The binder covers a mostly helical surface on a YtoQ family protein from Oceanospirillaceae. Aromatic side chains form two patches on this surface, and a more polar stretch offers hydrogen bonds from histidine, threonine and asparagine.

Target sequence: MRYTVYLSGEIHTDWRDKIKKAINQNGLPIDVLTPNTDHDSSDGCATEILGPEEKNFWTDHKSAKMNTMRHMTAIKRADIVIVRFGDKYRQWNAAFDAGFAIANGKSLIVEHAPELTHPLKEIDACAHAVAENTEQVIETLKYLCLDY

The starting design is a three-helix minibinder of 93 residues: SKMLKMLIIKLNELEEMLFKMEAIVDSSTRKELEELMEEHDEYWMEVEELAEKPDEEYTEEDKKKMVEIDEGLNKIAEKLLKLFLKQVEKKKQ

Co-folded model of the target and the binder:
């Protein structure tokens, strides 16, 4: 069985690379989707493709809408969405991606430090698994890929 | 201008949340969503006006306005998340 997994959430650490590496090293039948984490190409994509705007305000808006298409499409294509919350518990996009995944019938794995359990209780309640670190996410994926 | 950049980022992030909410909202919740969209549009216009000024021309009143916009955007986000989780809970049942 082959899963498509979308890696959503915080972008300040190498947690996505760690998961991709583990998938490859263990031969897991997983296709990985990620957002564009390169700030320059993500912020400038609309100018490069759709043309310049006179005001930076509208350039930023055009790029954000293009990235929204990518994010919504990735969640709808995924079988499993993994959302990692960083040290800030009010990460609006991460919380909304988790909820959007559940609303679209996806399996949800949430990763956050134990200190964030209280502020994330409603998100944790919707999740199929809650991991305290990326190693637990990897072990969960390995279990999910066991033969029936 | 650092604050202005942060406000623009918040406006765009909030718009993405509104698109995701609109994709799952039912008719009973649509009016509340539309009210939040209108508040968000009003803040767009206020930030656009601030973006037309060079940084050197920002008064203390302008800086106070930026703080008020930031607080307002946070309130929209909190209301939207609460509404969104309520909608998600309905779909689980």
């Amino acid at each position: 069985m082959r899963y498509t997994v979308y890696l959503s959430g915080e972008i300040h650490t190498d947690w996505r690379d760690k998961i991709k590496k583990a998938i490859n090293q263990n031969g897991l039948p997983i296709d990985v989707l990620t957002p564009n984490t390169d700030h320059d190409s993500s912020d400038g994509c609309a100018t490069e493709i759709l043309g310049p705007e006179e005001k930076n305000f509208w350039t930023d808006h055009k790029s954000a809408k293009m990235n929204t298409m990518r994010h919504m499409t990735a969640i709808k294509r995924a079988d499993i969405v993994i959302v990692r919350f960083g040290d800030k518990y009010r990460q609006w996009n991460a919380a909304f991606d988790a909820g959007f995944a559940i609303a679209n019938g996806k399996s949800l794995i949430v990763e956050h430090a134990p200190e964030l359990t209280h502020p994330l209780k409603e998100i944790d309640a919707c999740a199929h698994a809650v991991a305290e670190n990326t190693e637990q996410v990897i072990e969960t994926l390995k279990y999910l890929c066991l033969d029936y | 201008s650092k604050m202005l950049k942060m406000l623009i980022i918040k406006l765009n992030e909030l718009e993405e949340m509104l698109f995701k909410m609109e994709a799952i909202v039912d008719s009973s919740t649509r009016k509340e969503l539309e009210e939040l969209m209108e508040e968000h549009d009003e803040y767009w216009m206020e930030v656009e006006e601030l973006a037309e000024k060079p940084d050197e021309e920002y008064t203390e009143e302008d800086k106070k306005k930026m703080v008020e916009i930031d607080e307002g955007l946070n309130k929209i986000a909190e209301k939207l998340l609460k509404l969104f989780l309520k909608q998600v809970e309905k779909k689980k049942q």

All structures and binding outcomes described here are computed rather than measured. Each mutant is made from, and compared with, the best design so far, called the parent. Mutated positions always belong to the binder.

## Asn12 to Phe

Changing Asn12 to Phe in helix 1 gives a better predicted binder. The asparagine hydrogen-bonds to target His61 and touches Ala64. The phenyl ring gives up that bond but lies against target Phe57, Asp60, His61 and Ala64, suggesting that broader packing outweighs the polar contact. This mutant becomes the parent.

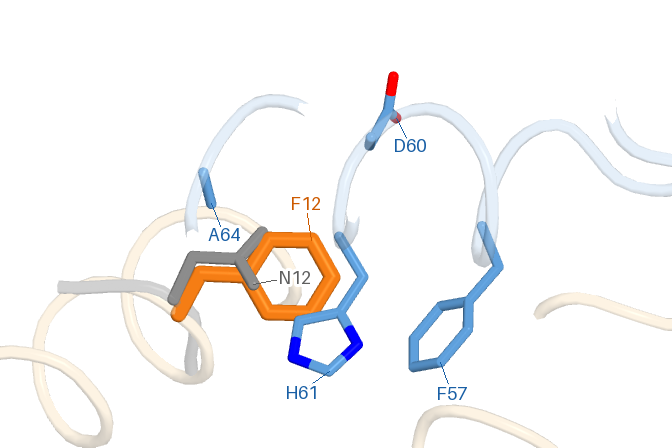
Asn12 to Phe beside target Phe57, Asp60, His61 and Ala64, with the old side chain gray, the new one orange and target residues blue. The close-ups each come from a single predicted structure, whose polar contacts are dashed; some don't hold up in repeat predictions, and the text doesn't count them.

## Glu15 to Ala and Lys92 to Tyr

With Glu15 to Ala and Lys92 to Tyr, the modelled interface deteriorates sharply. In the parent, Glu15 hydrogen-bonds to target His61, and Lys92, at the end of helix 3, touches target Ile102. The mutant cannot be placed reliably, and either the missing carboxylate or the added ring could be responsible. Neither mutation is kept.

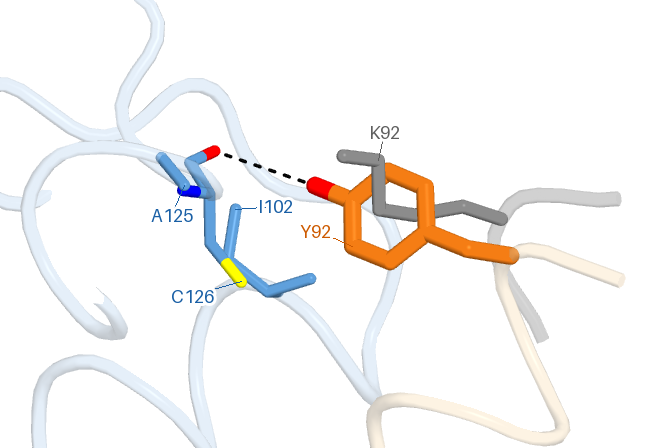
Lys92 to Tyr near target Ile102, Ala125 and Cys126.

## Phe12 to Ile and Leu85 to Gln

The combination of Phe12 to Ile and Leu85 to Gln comes out far behind in the prediction and is dropped. Branched isoleucine replaces the flat ring beside target Phe57 and His61, while a polar amide replaces the leucine against target Glu122. Either could spoil packing, but there is no dependable model of the complex to inspect.

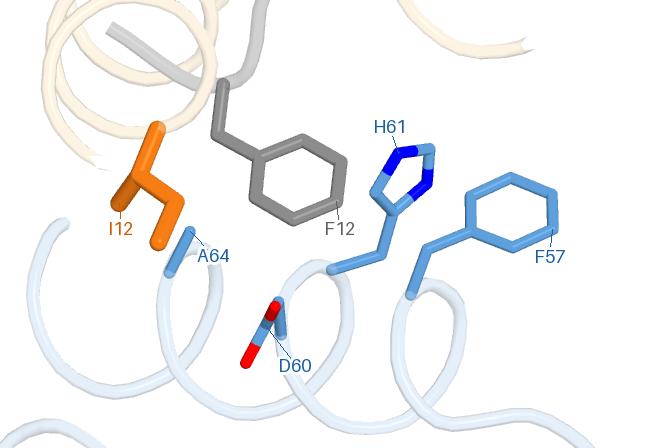
Phe12 to Ile among target Phe57, Asp60, His61 and Ala64.

## Met17 to Ile and Phe84 to Tyr

A mutant carrying Met17 to Ile and Phe84 to Tyr is expected to be a much weaker binder. Both original residues meet target Phe96, with Met17 also reaching target Trp92 and Asn93, and Phe84 target Gly99 and Phe100. Branching or an added hydroxyl may fit this largely nonpolar patch badly, although the mutant's placement is uncertain. The parent stands.

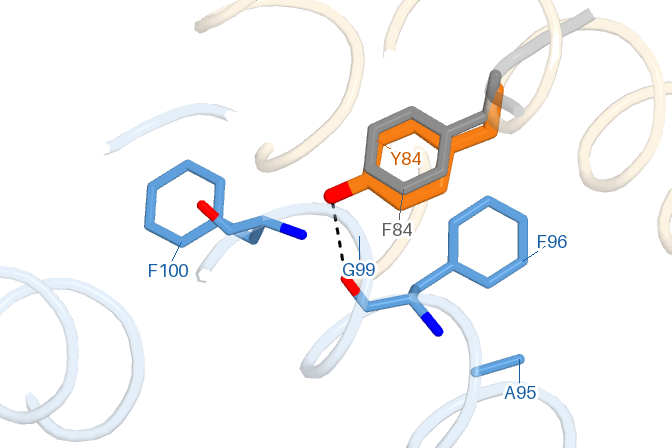
Phe84 to Tyr with target Ala95, Phe96, Gly99 and Phe100.

## Glu16 to Ser and Lys91 to Ala

Glu16 to Ser with Lys91 to Ala is far inferior by the score and is discarded. Glu16 hydrogen-bonds to target Thr68 and His71, and Lys91 rests against target Ala103. The shorter replacements may fail to reach these partners, but no trustworthy binding geometry emerges to confirm this.

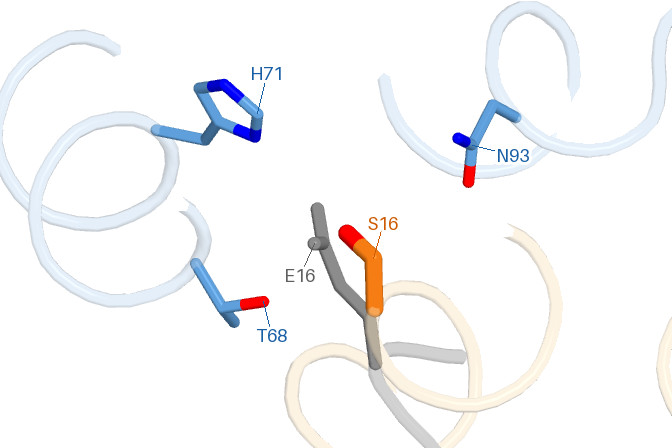
Glu16 to Ser near target Thr68, His71 and Asn93.

## Leu80 to Asn

Leu80 to Asn, in helix 3, makes a much poorer predicted binder. Asparagine still touches target Phe96, but its amide is probably costly to bury there. In helix 1, Leu11 and Phe12 also lose target Phe57, and Glu15 loses its packing against target His61. Leucine stays.

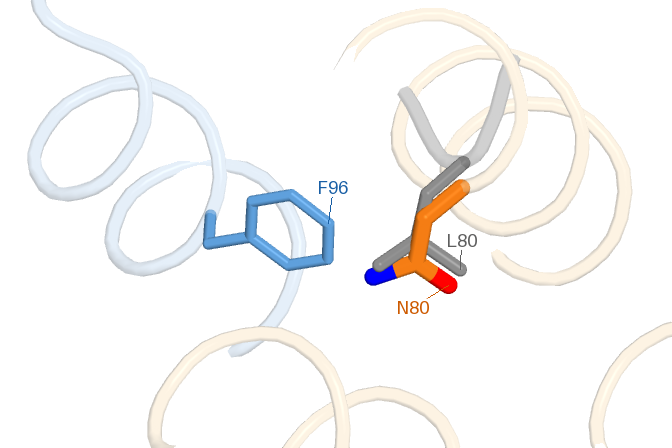
Leu80 to Asn beside target Phe96.

## Glu52 to Trp

Mutating Glu52 to Trp in helix 2 puts the design far behind in the prediction. The glutamate only grazes target Lys55, whereas the indole lies against it. Despite some new packing elsewhere, Phe12 loses target Phe57 and Glu16 loses its hydrogen bond to target Thr68. The bulky ring may disturb how the binder sits, and it is not kept.

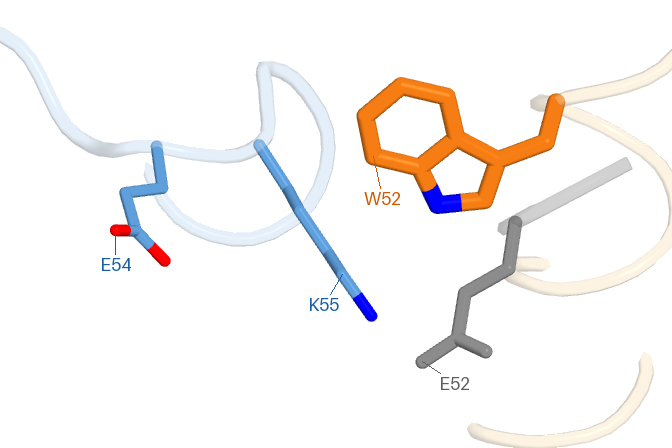
Glu52 to Trp next to target Glu54 and Lys55.

## Glu16 to Asp

Shortening Glu16 to Asp causes the modelled interface to deteriorate greatly. Aspartate keeps the hydrogen bond to target Thr68 but trades His71 for Asn93, and its charge remains near target Asp97. Phe12 again loses target Phe57. Since the charge is unchanged, reach appears to matter, as the serine mutant also hints. Glutamate is retained.

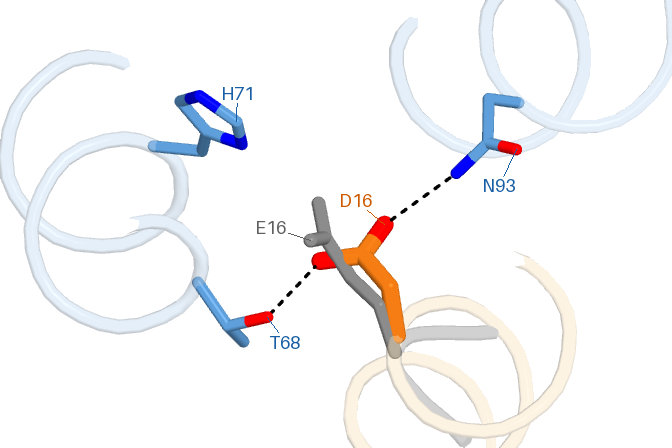
Glu16 to Asp with target Thr68, His71 and Asn93.

## Met17 to Leu and Glu52 to Lys

Together, Met17 to Leu and Glu52 to Lys yield a poorer predicted binder. Leucine keeps target Phe96 but loses Trp92 and Asn93, and the new lysine finds no lasting partner. The binder shifts, bringing helix 1 against target Tyr89 and away from Phe57. Either mutation could drive this movement, and both are dropped.

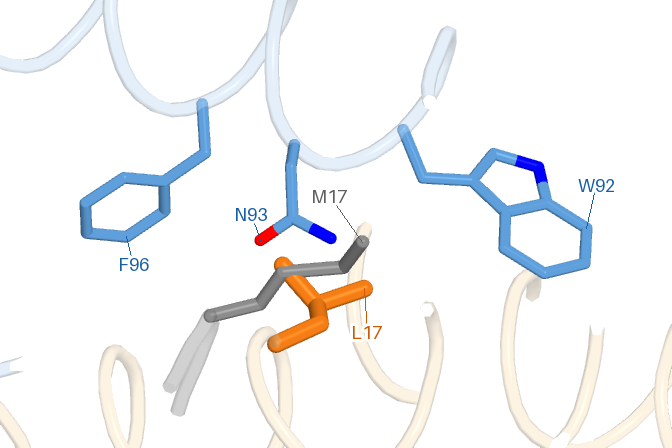
Met17 to Leu near target Trp92, Asn93 and Phe96.

## Glu48 to Ala

Trimming Glu48 to Ala in helix 2 is inferior by the score, so the parent remains. Both side chains touch target Phe57. Elsewhere, Trp44 gains target Trp58 and Leu81 loses target Ala95. These small differences do not clearly explain the decline.

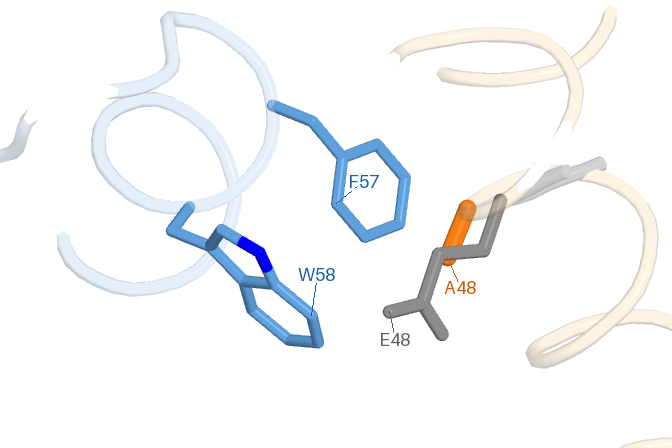
Glu48 to Ala beside target Phe57 and Trp58.

## Ala23 to Glu and Trp44 to Phe

With Ala23 to Glu and Trp44 to Phe, the modelled interface improves. Alanine scarcely reaches target Met72 and Phe100, while glutamate lies along both and forms a salt bridge with target Lys76. In helix 2, the smaller ring keeps target Phe57 and His61 and adds Trp58. Either mutation may contribute, and both pass into the new parent.

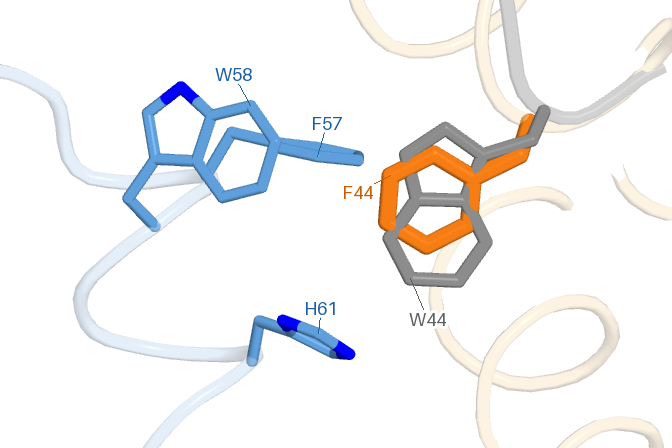
Trp44 to Phe with target Phe57, Trp58 and His61.

## Phe19 to Tyr and Phe84 to Met

Phe19 to Tyr combined with Phe84 to Met comes out ahead in the prediction and becomes the parent. Tyrosine preserves the contact with target Met72. Methionine keeps target Phe96 and Gly99 but gives up Phe100, while Lys20 gains target Phe96 and Leu81 gains target Ala95. A flexible chain at position 84 may let its neighbours settle better than a ring does, although its effect is not isolated.

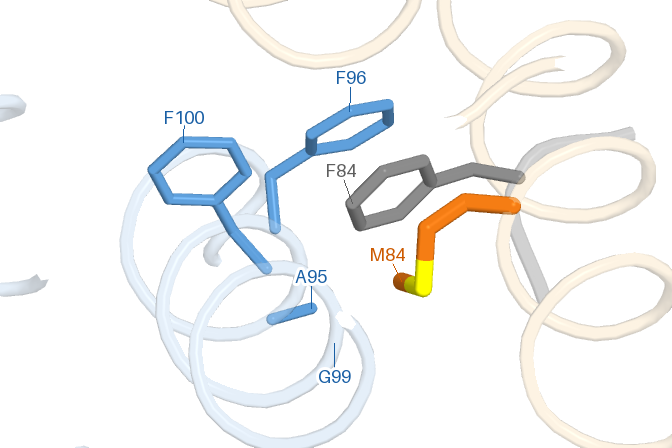
Phe84 to Met among target Ala95, Phe96, Gly99 and Phe100.

## Lys63 to Tyr and Leu85 to Phe

Lys63 to Tyr and Leu85 to Phe, both in helix 3, leave predicted binding about the same. Position 63 has no persistent target contact in either form. Phe85 exchanges target Glu122 for Ala95, Gly99, Ile123 and Cys126. This wider packing may be offset as Leu80 loses target Phe96 and Glu48 loses a salt bridge to target Lys55. The parent is unchanged.

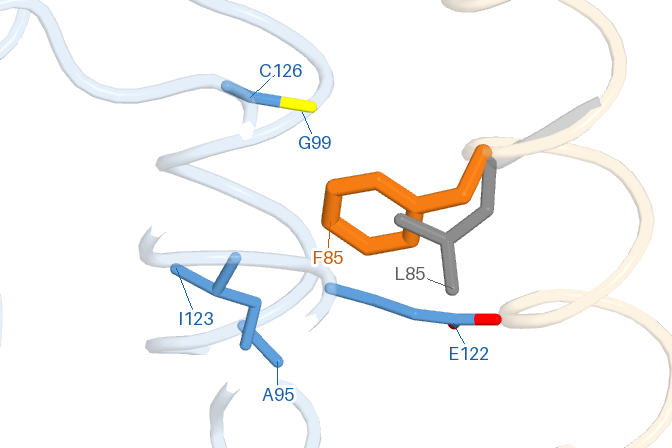
Leu85 to Phe near target Ala95, Gly99, Glu122, Ile123 and Cys126.

## Lys10 to His and Lys20 to Ile

The mutant with Lys10 to His and Lys20 to Ile is roughly level by the score and is not adopted. Histidine only brushes target Trp92, which the lysine lies against. Isoleucine keeps target Met72, Phe96 and Phe100 but forfeits the salt bridge to Asp97, suggesting that nonpolar packing supplies much of the value of position 20.

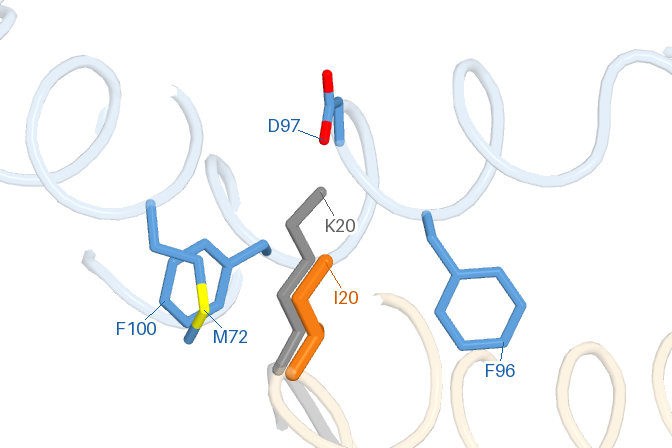
Lys20 to Ile with target Met72, Phe96, Asp97 and Phe100.

## Asn74 to Ile and Lys91 to Tyr

After Asn74 to Ile and Lys91 to Tyr, expected binding is essentially unchanged. Position 74 touches target Trp92 either way. Tyrosine meets target Ile102, replacing the lysine's hydrogen bond to the backbone of target Ala103. New contacts with target Arg90 and Ala125 may balance that loss and the separation of Leu81 from target Phe96. Neither mutation is carried forward.

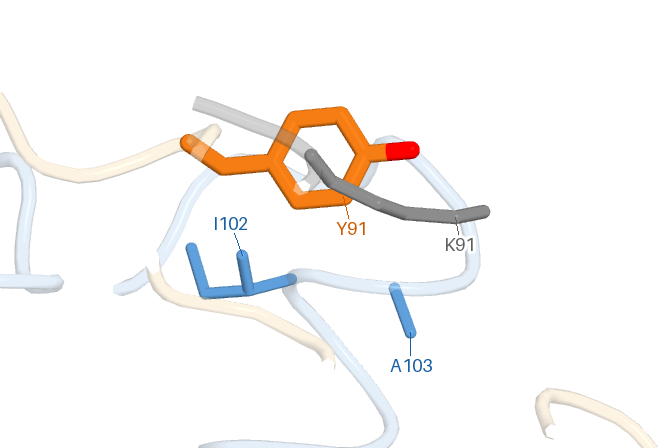
Lys91 to Tyr near target Ile102 and Ala103, with the old binder superimposed on the new pose.

## Val88 to Ala

Reducing Val88 to Ala makes little difference to predicted binding. Alanine still meets target Gly99 and Ile102, though not Cys126, and Leu85 gains target Ile123 as some other contacts lapse. A small side chain seems sufficient here, but the parent keeps its valine.

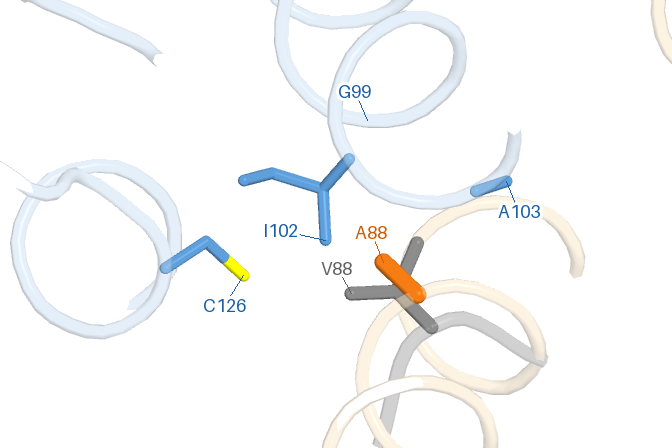
Val88 to Ala beside target Gly99, Ile102, Ala103 and Cys126.

## What the predictions favor

The best design carries Asn12 to Phe, Phe19 to Tyr, Ala23 to Glu, Trp44 to Phe and Phe84 to Met, and is a far better predicted binder than the start.

Its sequence: SKMLKMLIIKLFELEEMLYKMEEIVDSSTRKELEELMEEHDEYFMEVEELAEKPDEEYTEEDKKKMVEIDEGLNKIAEKLLKLMLKQVEKKKQ

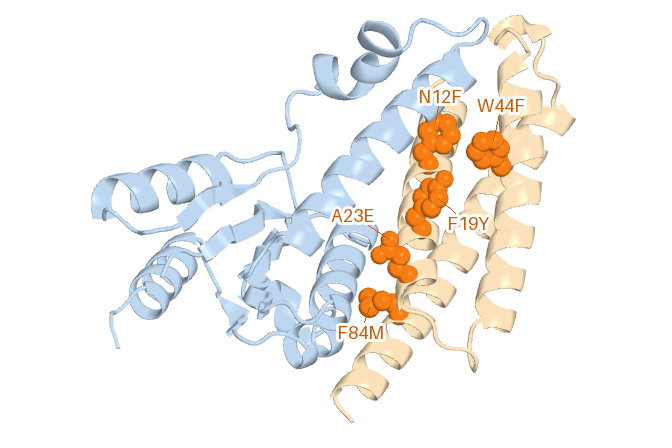
The final complex, with the target pale blue, the binder pale orange and side chains that differ from the start as orange spheres.

The predictions favor a binder that covers both aromatic patches. Around target Phe57 and His61, they favor phenyl rings at binder positions 12 and 44, with Phe12 the only improvement shown in isolation. Around target Phe96, they favor nonpolar Met17, Leu80 and Met84. Glutamate suits position 16, where it reaches target Thr68 and His71, and position 48, near target Lys55. Glu23 against target Lys76 and Tyr19 against target Met72 each belong to a favorable pair of mutations.

The clearest changes to avoid are shortening Glu16 or Glu48, placing an amide at position 80 and putting tryptophan at position 52. Several poorer mutants lose the contact between binder Phe12 and target Phe57, so preserving it appears more useful than adding bulk near the end of helix 3.